The target is a restriction endonuclease from a Spirochaetales bacterium, possibly only one domain of it. Enzymes of this class cut DNA. The binder is a nanobody, a single antibody domain that grips mainly through three loops, CDR1 to CDR3, held on a framework. Every structure and binding outcome here is computed, not measured in a laboratory. Residues are numbered sequentially along each chain, not by an antibody scheme.

Target sequence: MNFKADRFVEELYSAYELFLLKNGKADGSDVFLDKLYPLLVPMARARKEYDKQAYAFDVARLFEEKELVLKNGKRFQFGPSRNINKALRILDSTGREHFLATIRFF

Starting binder sequence: QVQLVESGGGLVQAGGSLRLSCAASGITSSGLLVAWYRQDPGKQRALVARILDESFLRYDDSVKGRFTISRDNAKNTVHLQMNSLKPEDTAVYYCNAFDLDTLTAYWGQGTQVTVSS

This is the structural model for those sequences.
């Protein structure tokens, strides 16, 4: 699982970059996780079904790997939700719920 | 109505070069995320290279330094220059275009690349 997290974070970062570029957002901006999900499907998993639950599991695994550093040296940070309807619900390794709204890479 | 047509595949000796082309019709390619994928028999398609513009280019590690993806907006065409070809590069290559606004993907029919030793 840790092995998969470092590949996932690189894929997620590619989607994040694409979002910033397309939407004219500054480097390091917070981006809603629900906006990145559709961009992941064509970038890494074009032929396999990749539903929201699979995405939530991958994000939960990444959440447990806060010390991961991307190949380019960037780190990441999840942002909390003020609105549960816009947040991705994940379960940590102890079974506790977290509601994550955004991510940024810096 | 949108069509992607690949060309430039064929048989080549190891160490040789090929230039694949993907021509788009029914849509302008300037706003599309365009990629080349390869498919080996019995396997899923795998990313080879991807381009949005000169600020967003990505390559699979196995082709870095050998393959170059480029876009010609005037001709509405994306190219994959394949140098130093190896037998393991043998596959069907597909052009893929992804519209970032509609989240719609388009696929070409594929072009065979065969590299003999």
């Amino acid at each position: 699982m840790n092995f998969k997290a470092d590949r996932f974070v690189e894929e997620l970062y590619s989607a994040y970059e694409l979002f910033l570029l397309k939407n004219g957002k500054a480097d390091g901006s917070d981006v809603f996780l629900d906006k990145l999900y559709p961009l992941l499907v064509p970038m890494a998993r074009a032929r396999k079904e990749y539903d929201k639950q699979a995405y939530a599991f991958d994000v939960a695994r990444l959440f447990e790997e806060k010390e991961l550093v991307l190949k380019n040296g960037k780190r990441f940070q999840f942002g909390p939700s003020r609105n549960i309807n816009k947040a991705l619900r994940i379960l940590d390794s102890t079974g506790r719920e977290h509601f994550l709204a955004t991510i940024r890479f810096f | 109505q949108v069509q992607l047509v690949e060309s430039g595949g064929g048989l080549v000796q190891a160490g040789g070069s090929l230039r694949l082309s993907c021509a788009a019709s029914g849509i302008t390619s300037s706003g599309l995320l365009v990629a080349w994928y390869r498919q080996d028999p019995g396997k899923q398609r795998a990313l080879v290279a991807r381009i949005l513009d000169e600020s967003f280019l990505r390559y699979d590690d196995s082709v870095k330094g050998r393959f170059t993806i480029s876009r010609d907006n005037a001709k509405n065409t994306v190219h994959l220059q394949m140098n130093s070809l190896k037998p393991e590069d043998t596959a069907v290559y597909y052009c893929n275009a992804f519209d970032l606004d509609t989240l719609t993907a388009y696929w070409g029919q594929g072009t065979q690349v065969t590299v003999s030793s």

The starting design sits on a largely helical, greasy patch of the target with charges around it. In CDR2, binder Phe56 reaches furthest, packing against target Glu17, Leu18, Leu21 and Met43. Beside it, binder Leu52 covers target Leu21. Binder Leu33 (CDR1) and Leu100 (CDR3) both meet target Leu18, while binder Phe98 and Leu103 (CDR3) cover target Pro42 and Pro38. Charge pairs join binder Arg58 to target Glu17, binder Asp101 to target Lys22, and binder Asp61 to target Lys71. The side chains of binder Tyr37 and Arg50 also hydrogen-bond to the target's backbone around Pro42. This is the first working design; each step tries one or two swaps on it, and only a predicted improvement replaces it.

## Step 1: CDR2, position 52

What is modeled in this step is L52I, and it appears to impair binding to the target. The working design keeps Leu52. That leucine lies in CDR2 against target Leu21, and with isoleucine the model no longer settles on a clear arrangement. Both residues are greasy and equal in size, so the likelier problem is isoleucine's different branching.

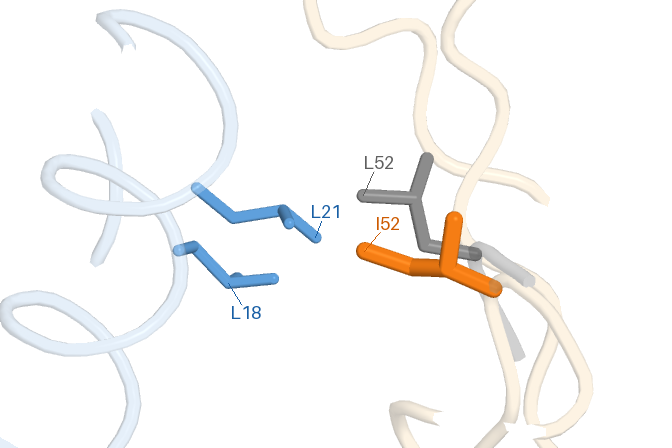
Close-up of L52I, with the old side chain in gray, the new one in orange, and target residues Leu18 and Leu21 in blue. These views use one predicted model apiece and draw its polar contacts as dashes; some don't hold up in repeat predictions, and the text doesn't count them.

## Step 2: CDR2, position 53

Bottom line on D53G: poorer predicted binding, so Asp53 stays. This CDR2 aspartate only grazes target Leu21, and the glycine version has no dependable modeled pose. Such a slight contact hardly accounts for the loss. One possibility is that glycine, having no side chain, leaves the loop too flexible.

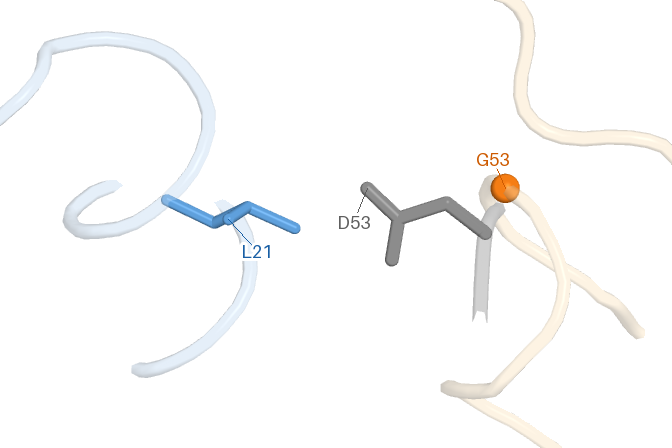
Close-up of D53G beside target Leu21.

## Step 3: CDR2 and CDR3, positions 56 and 100

The predicted outcome for F56I with L100Y, taking the working design as the point of comparison, is a loss. Neither swap is kept. Phe56 is the broad CDR2 contact over target Glu17, Leu18, Leu21 and Met43; Leu100, in CDR3, touches target Leu18 and Lys22. The variant's contacts cannot be read with confidence. Isoleucine lacks the flat ring that covers so much here, which may contribute, but the pair cannot be separated.

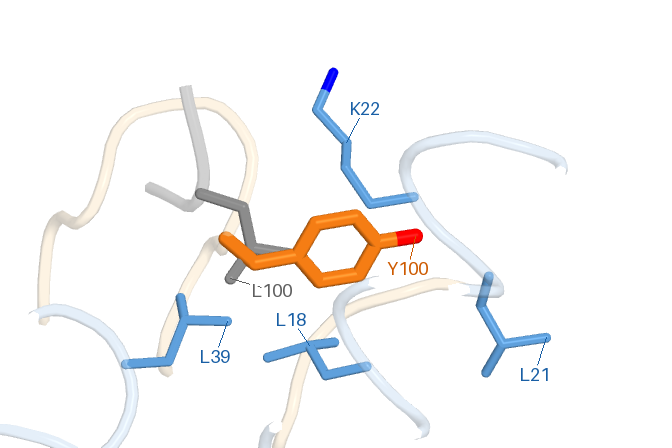
Close-up of L100Y near target residues Leu18, Leu21, Lys22 and Leu39.

## Step 4: CDR2 and CDR3, positions 56 and 100

F56D and L100I vs. the working design: much weaker, by prediction. Both are dropped. Phe56 and Leu100 sit on the same greasy ground as before, and again the model offers no reliable pose for their replacements. Aspartate is a plausible culprit, since it puts a negative charge among greasy residues and near the target's own negative Glu17. The share due to L100I is unknown.

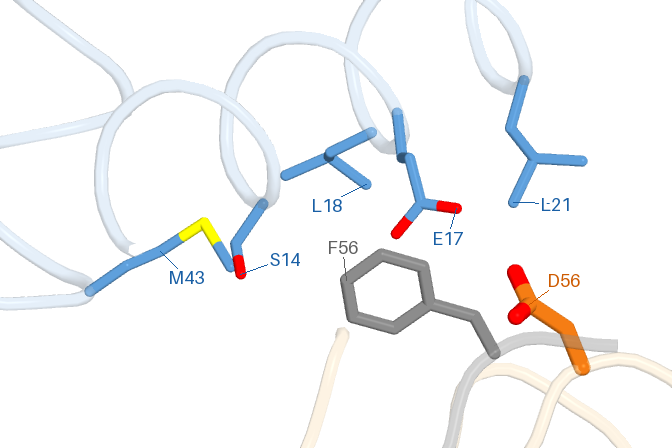
Close-up of F56D among target residues Ser14, Glu17, Leu18, Leu21 and Met43.

## Step 5: CDR1 and CDR2, positions 33 and 55

With L33R and S55G, the binder is predicted to hold the target far less firmly, and the working design stands. Leu33 lies in CDR1 against target Leu18, whereas Ser55, in CDR2, only brushes target Leu21. No trustworthy contacts emerge for the new residues. Arginine's charge probably suits a greasy neighbor like Leu18 badly, though S55G may also play a part.

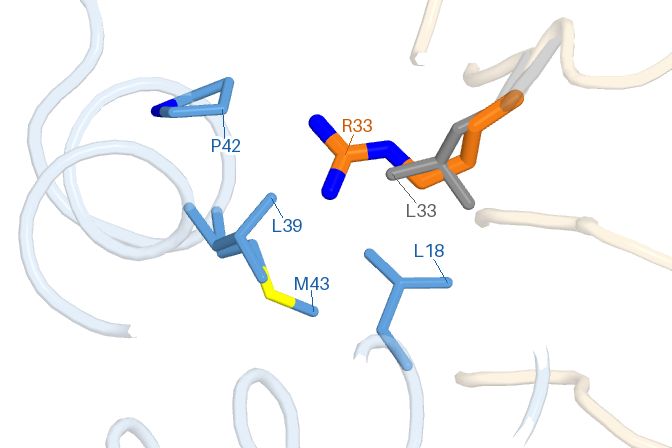
Close-up of L33R, laid onto the earlier design's pose, with target residues Leu18, Leu39, Pro42 and Met43.

## Step 6: CDR2 and CDR3, positions 55 and 100

What is modeled here is S55V with L100V, and it appears to impair binding to the target. Ser55 and Leu100 both remain. Ser55 has little contact to lose, while Leu100 packs against target Leu18 and Lys22. The variant's pose is too uncertain to show what changes. Valine is shorter than leucine, so it may fill the space at position 100 less well, but the two swaps are not tested apart.

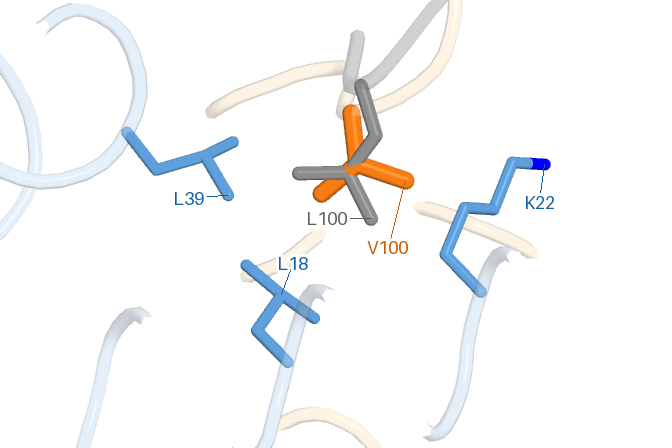
Close-up of L100V near target residues Leu18, Lys22 and Leu39.

## Step 7: CDR2 and CDR3, positions 52 and 105

Bottom line on L52Y with A105E: improved predicted binding. Both swaps carry forward into a new working design. At position 52, leucine touches only target Leu21; tyrosine covers target Leu18 as well. Position 105, late in CDR3, has no steady target contact before or after. The model also loses the charge pair between binder Asp61 and target Lys71. The larger aromatic side chain at 52 is the more visible reason for the gain, but A105E cannot be ruled out.

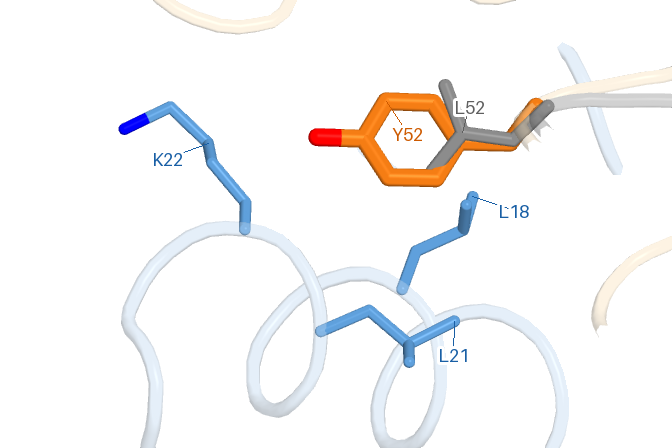
Close-up of L52Y against target residues Leu18, Leu21 and Lys22.

## Step 8: CDR2, positions 53 and 56

The predicted outcome for D53E with F56D, with the working design as the point of comparison, is a large loss. Neither is kept. Asp53 still only skims target Leu21, while Phe56 now touches target Ser14 along with Glu17, Leu18, Leu21 and Met43. The variant has no firm modeled pose. As in the earlier F56D pair, a negative charge replaces a greasy ring near target Glu17, a likely source of trouble, although D53E may add to it.

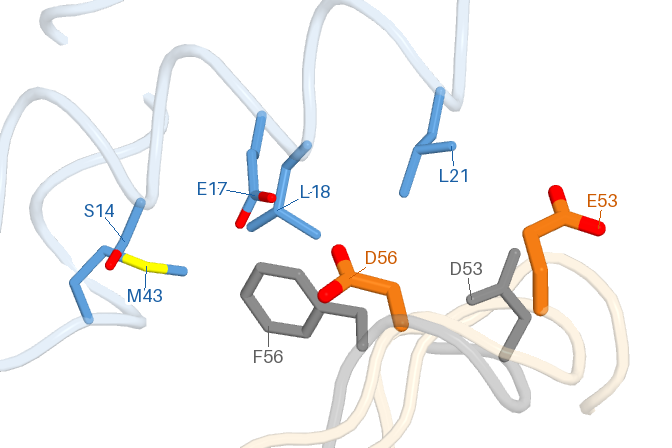
Close-up of F56D and D53E with target residues Ser14, Glu17, Leu18, Leu21 and Met43.

## Step 9: CDR1, position 31

G31N vs. the working design: equivalent, by prediction. Gly31 stays. This CDR1 glycine makes no steady contact, and asparagine does little more than graze target Lys22. So light a touch is probably too little to shift the prediction.

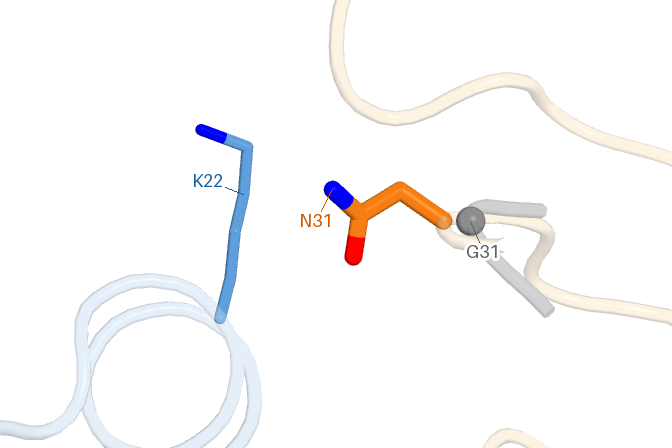
Close-up of G31N near target Lys22.

## Step 10: CDR2, position 52

With Y52F, the binder is predicted to hold the target just as firmly, and the working design keeps Tyr52. The swap removes only tyrosine's hydroxyl group. Either ring packs against target Leu18 and Leu21, which suggests that the ring does the work here and the hydroxyl adds little.

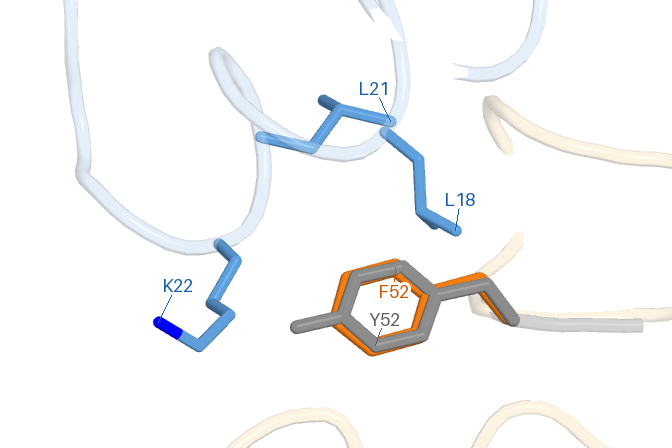
Close-up of Y52F against target residues Leu18, Leu21 and Lys22.

## Step 11: CDR1 and CDR3, positions 31 and 105

What is modeled in this step is G31N with E105D, and it appears to enhance binding to the target. Both swaps join the working design. Asn31 again merely grazes target Lys22. In CDR3, Glu105 has no steady contact, but Asp105 forms a charge pair with target Arg45. Binder Tyr37 now packs on and hydrogen-bonds to that arginine too, while binder Arg50 comes near it with an unhelpful matching charge. The new pairing of opposite charges is the likeliest reason for the gain, especially as G31N alone made no difference earlier, though the two could still act together.

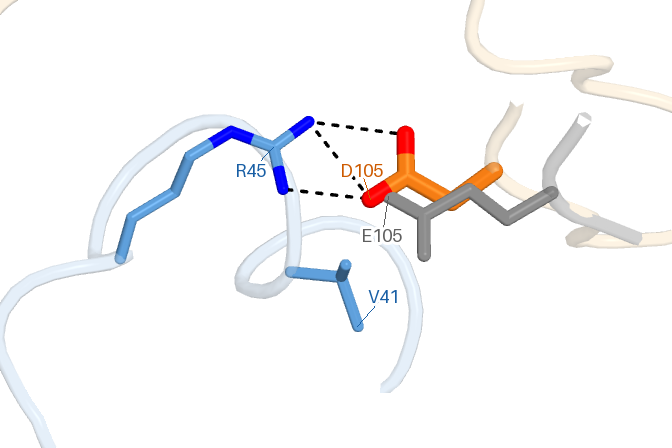
Close-up of E105D with target residues Val41 and Arg45.

## Step 12: CDR2, position 57

Bottom line on L57I: predicted binding unaffected. Leu57 stays. Although it belongs to CDR2, this residue has no steady target contact as leucine or as isoleucine. Exchanging one greasy side chain for another of equal size, away from the contacts, plausibly changes little.

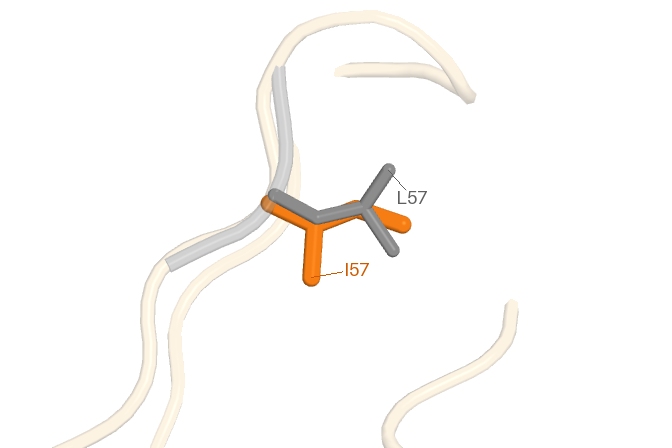
Close-up of L57I, where no target residue is near enough to be drawn.

## Step 13: CDR2, positions 52 and 53

The predicted outcome for Y52L with D53N, judged against the working design, is a large loss. Tyr52 and Asp53 remain. Leu52 keeps target Leu21 but gives up target Leu18, and Asn53 loses even the faint touch that Asp53 had on Leu21. Losing the broad ring at 52 is a reasonable suspect, but this step alone cannot separate the two swaps.

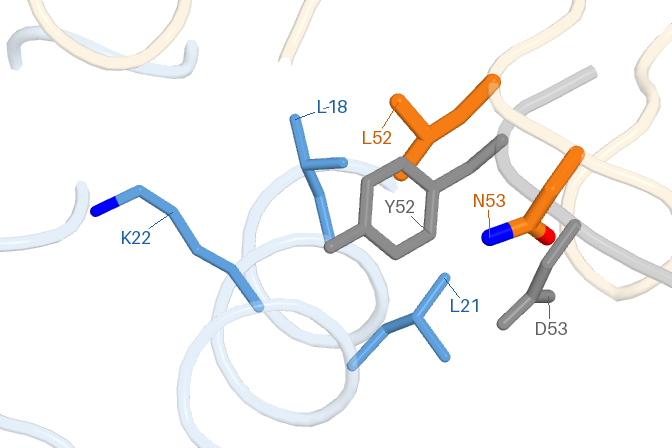
Close-up of Y52L and D53N with target residues Leu18, Leu21 and Lys22.

## Step 14: CDR3, position 100

L100Y vs. the working design: much weaker, by prediction. Leu100 stays. Tyr100 does gain contacts, packing on target Leu18, Leu39 and Pro42 and hydrogen-bonding to the backbone of Leu39. But it gives up target Lys22, and its neighbors move: binder Arg50 loses its hydrogen bond to the backbone of Pro42, and binder Leu33 shifts from target Leu18 to Met43. The bulkier side chain probably disturbs more than it adds.

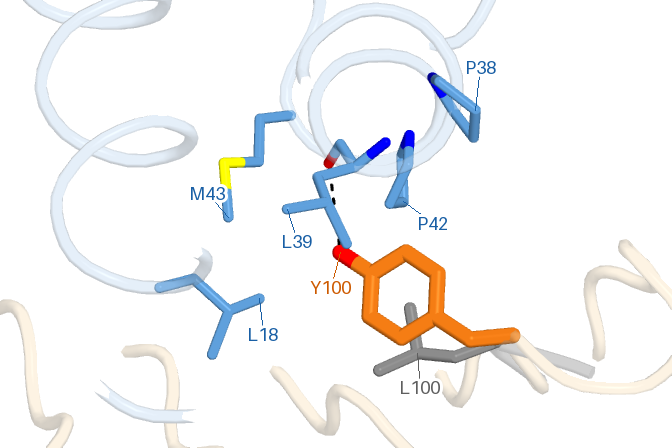
Close-up of L100Y, with the old binder laid onto the new pose, near target residues Leu18, Pro38, Leu39, Pro42 and Met43.

## Step 15: CDR2, position 53

With D53N, the binder is predicted to hold the target more firmly, and Asn53 enters the working design. Asparagine is close to aspartate in size but carries no charge. Either residue only skims target Leu21. Nearby, binder Tyr52 now also packs on target Lys22, while binder Arg50 stops packing on target Pro42. These small changes do not fully explain the gain. They do recast the earlier Y52L and D53N pair: since D53N helps alone, the leucine at 52 is the likely cause of that loss.

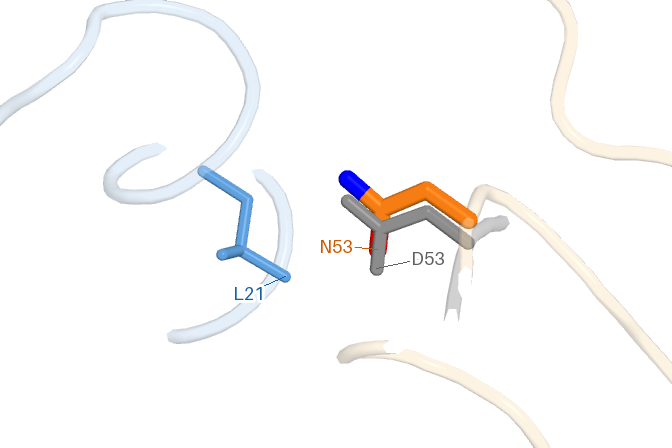
Close-up of D53N beside target Leu21.

## Step 16: CDR2 and CDR3, positions 52 and 98

What is modeled here is Y52S with F98Y, and it appears to impair binding to the target severely. Neither swap is kept. Tyr52 covers target Leu18, Leu21 and Lys22, and Phe98, in CDR3, packs on target Val41 and Pro42. The replacements have no well-defined pose. Serine is too small and polar to stand in for the ring at 52, which probably matters, but the effect of F98Y remains unknown.

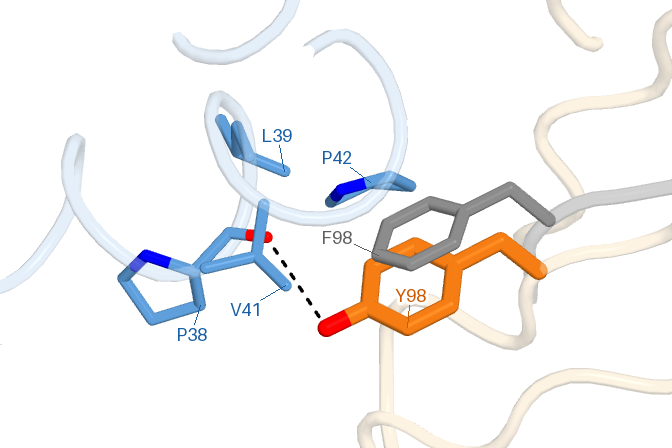
Close-up of F98Y near target residues Pro38, Leu39, Val41 and Pro42.

## Step 17: CDR1, position 33

Bottom line on L33Q: much poorer predicted binding. Leu33 stays. It now packs on both target Leu18 and Pro42, and the model cannot place glutamine there with confidence. A polar side chain is probably a poor match for these greasy neighbors.

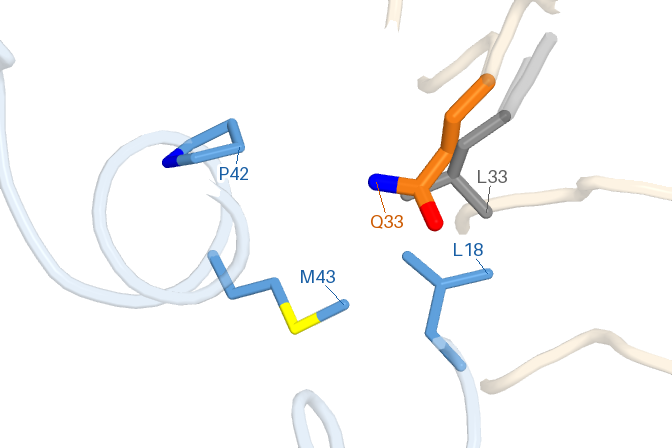
Close-up of L33Q with target residues Leu18, Pro42 and Met43.

## The final design

The best design overall is the one reached with D53N. It carries G31N, L52Y, D53N and A105D relative to the start, and its predicted binding is far stronger.

Final binder sequence: QVQLVESGGGLVQAGGSLRLSCAASGITSSNLLVAWYRQDPGKQRALVARIYNESFLRYDDSVKGRFTISRDNAKNTVHLQMNSLKPEDTAVYYCNAFDLDTLTDYWGQGTQVTVSS

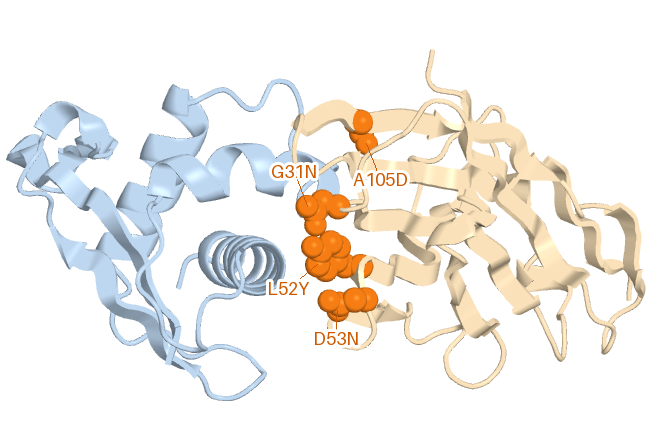
The whole final complex, with the target in pale blue, the binder in pale orange, and the side chains that differ from the start as orange spheres.

## What this target wants from a binder

The predictions favor a greasy center with well-placed charges around it. Position 52 wants an aromatic ring over target Leu18 and Leu21: tyrosine and phenylalanine score alike, while smaller side chains do worse. Position 33 wants leucine, since glutamine alone is costly. So does position 100, where tyrosine alone is costly despite its new contacts. Phenylalanine looks best at position 56, and aspartate there looks especially risky, though its replacements were only tried alongside other swaps. Phe98 is worth keeping for its contacts, but its own test is equally mixed.

Among the charges, aspartate at position 105 is favored for facing target Arg45; glutamate there showed no steady contact. Arg58 opposite target Glu17 and Asp101 opposite target Lys22 are sensible to preserve, though neither was varied. At position 53, asparagine is favored over aspartate, and glycine is not, for reasons the contacts leave open. Positions 31 and 57 seem tolerant of the single swaps tried.

What to avoid, on these predictions, is charge or polarity against the greasy patch, extra bulk at position 100, and more positive charge near target Arg45, where binder Arg50 already sits close.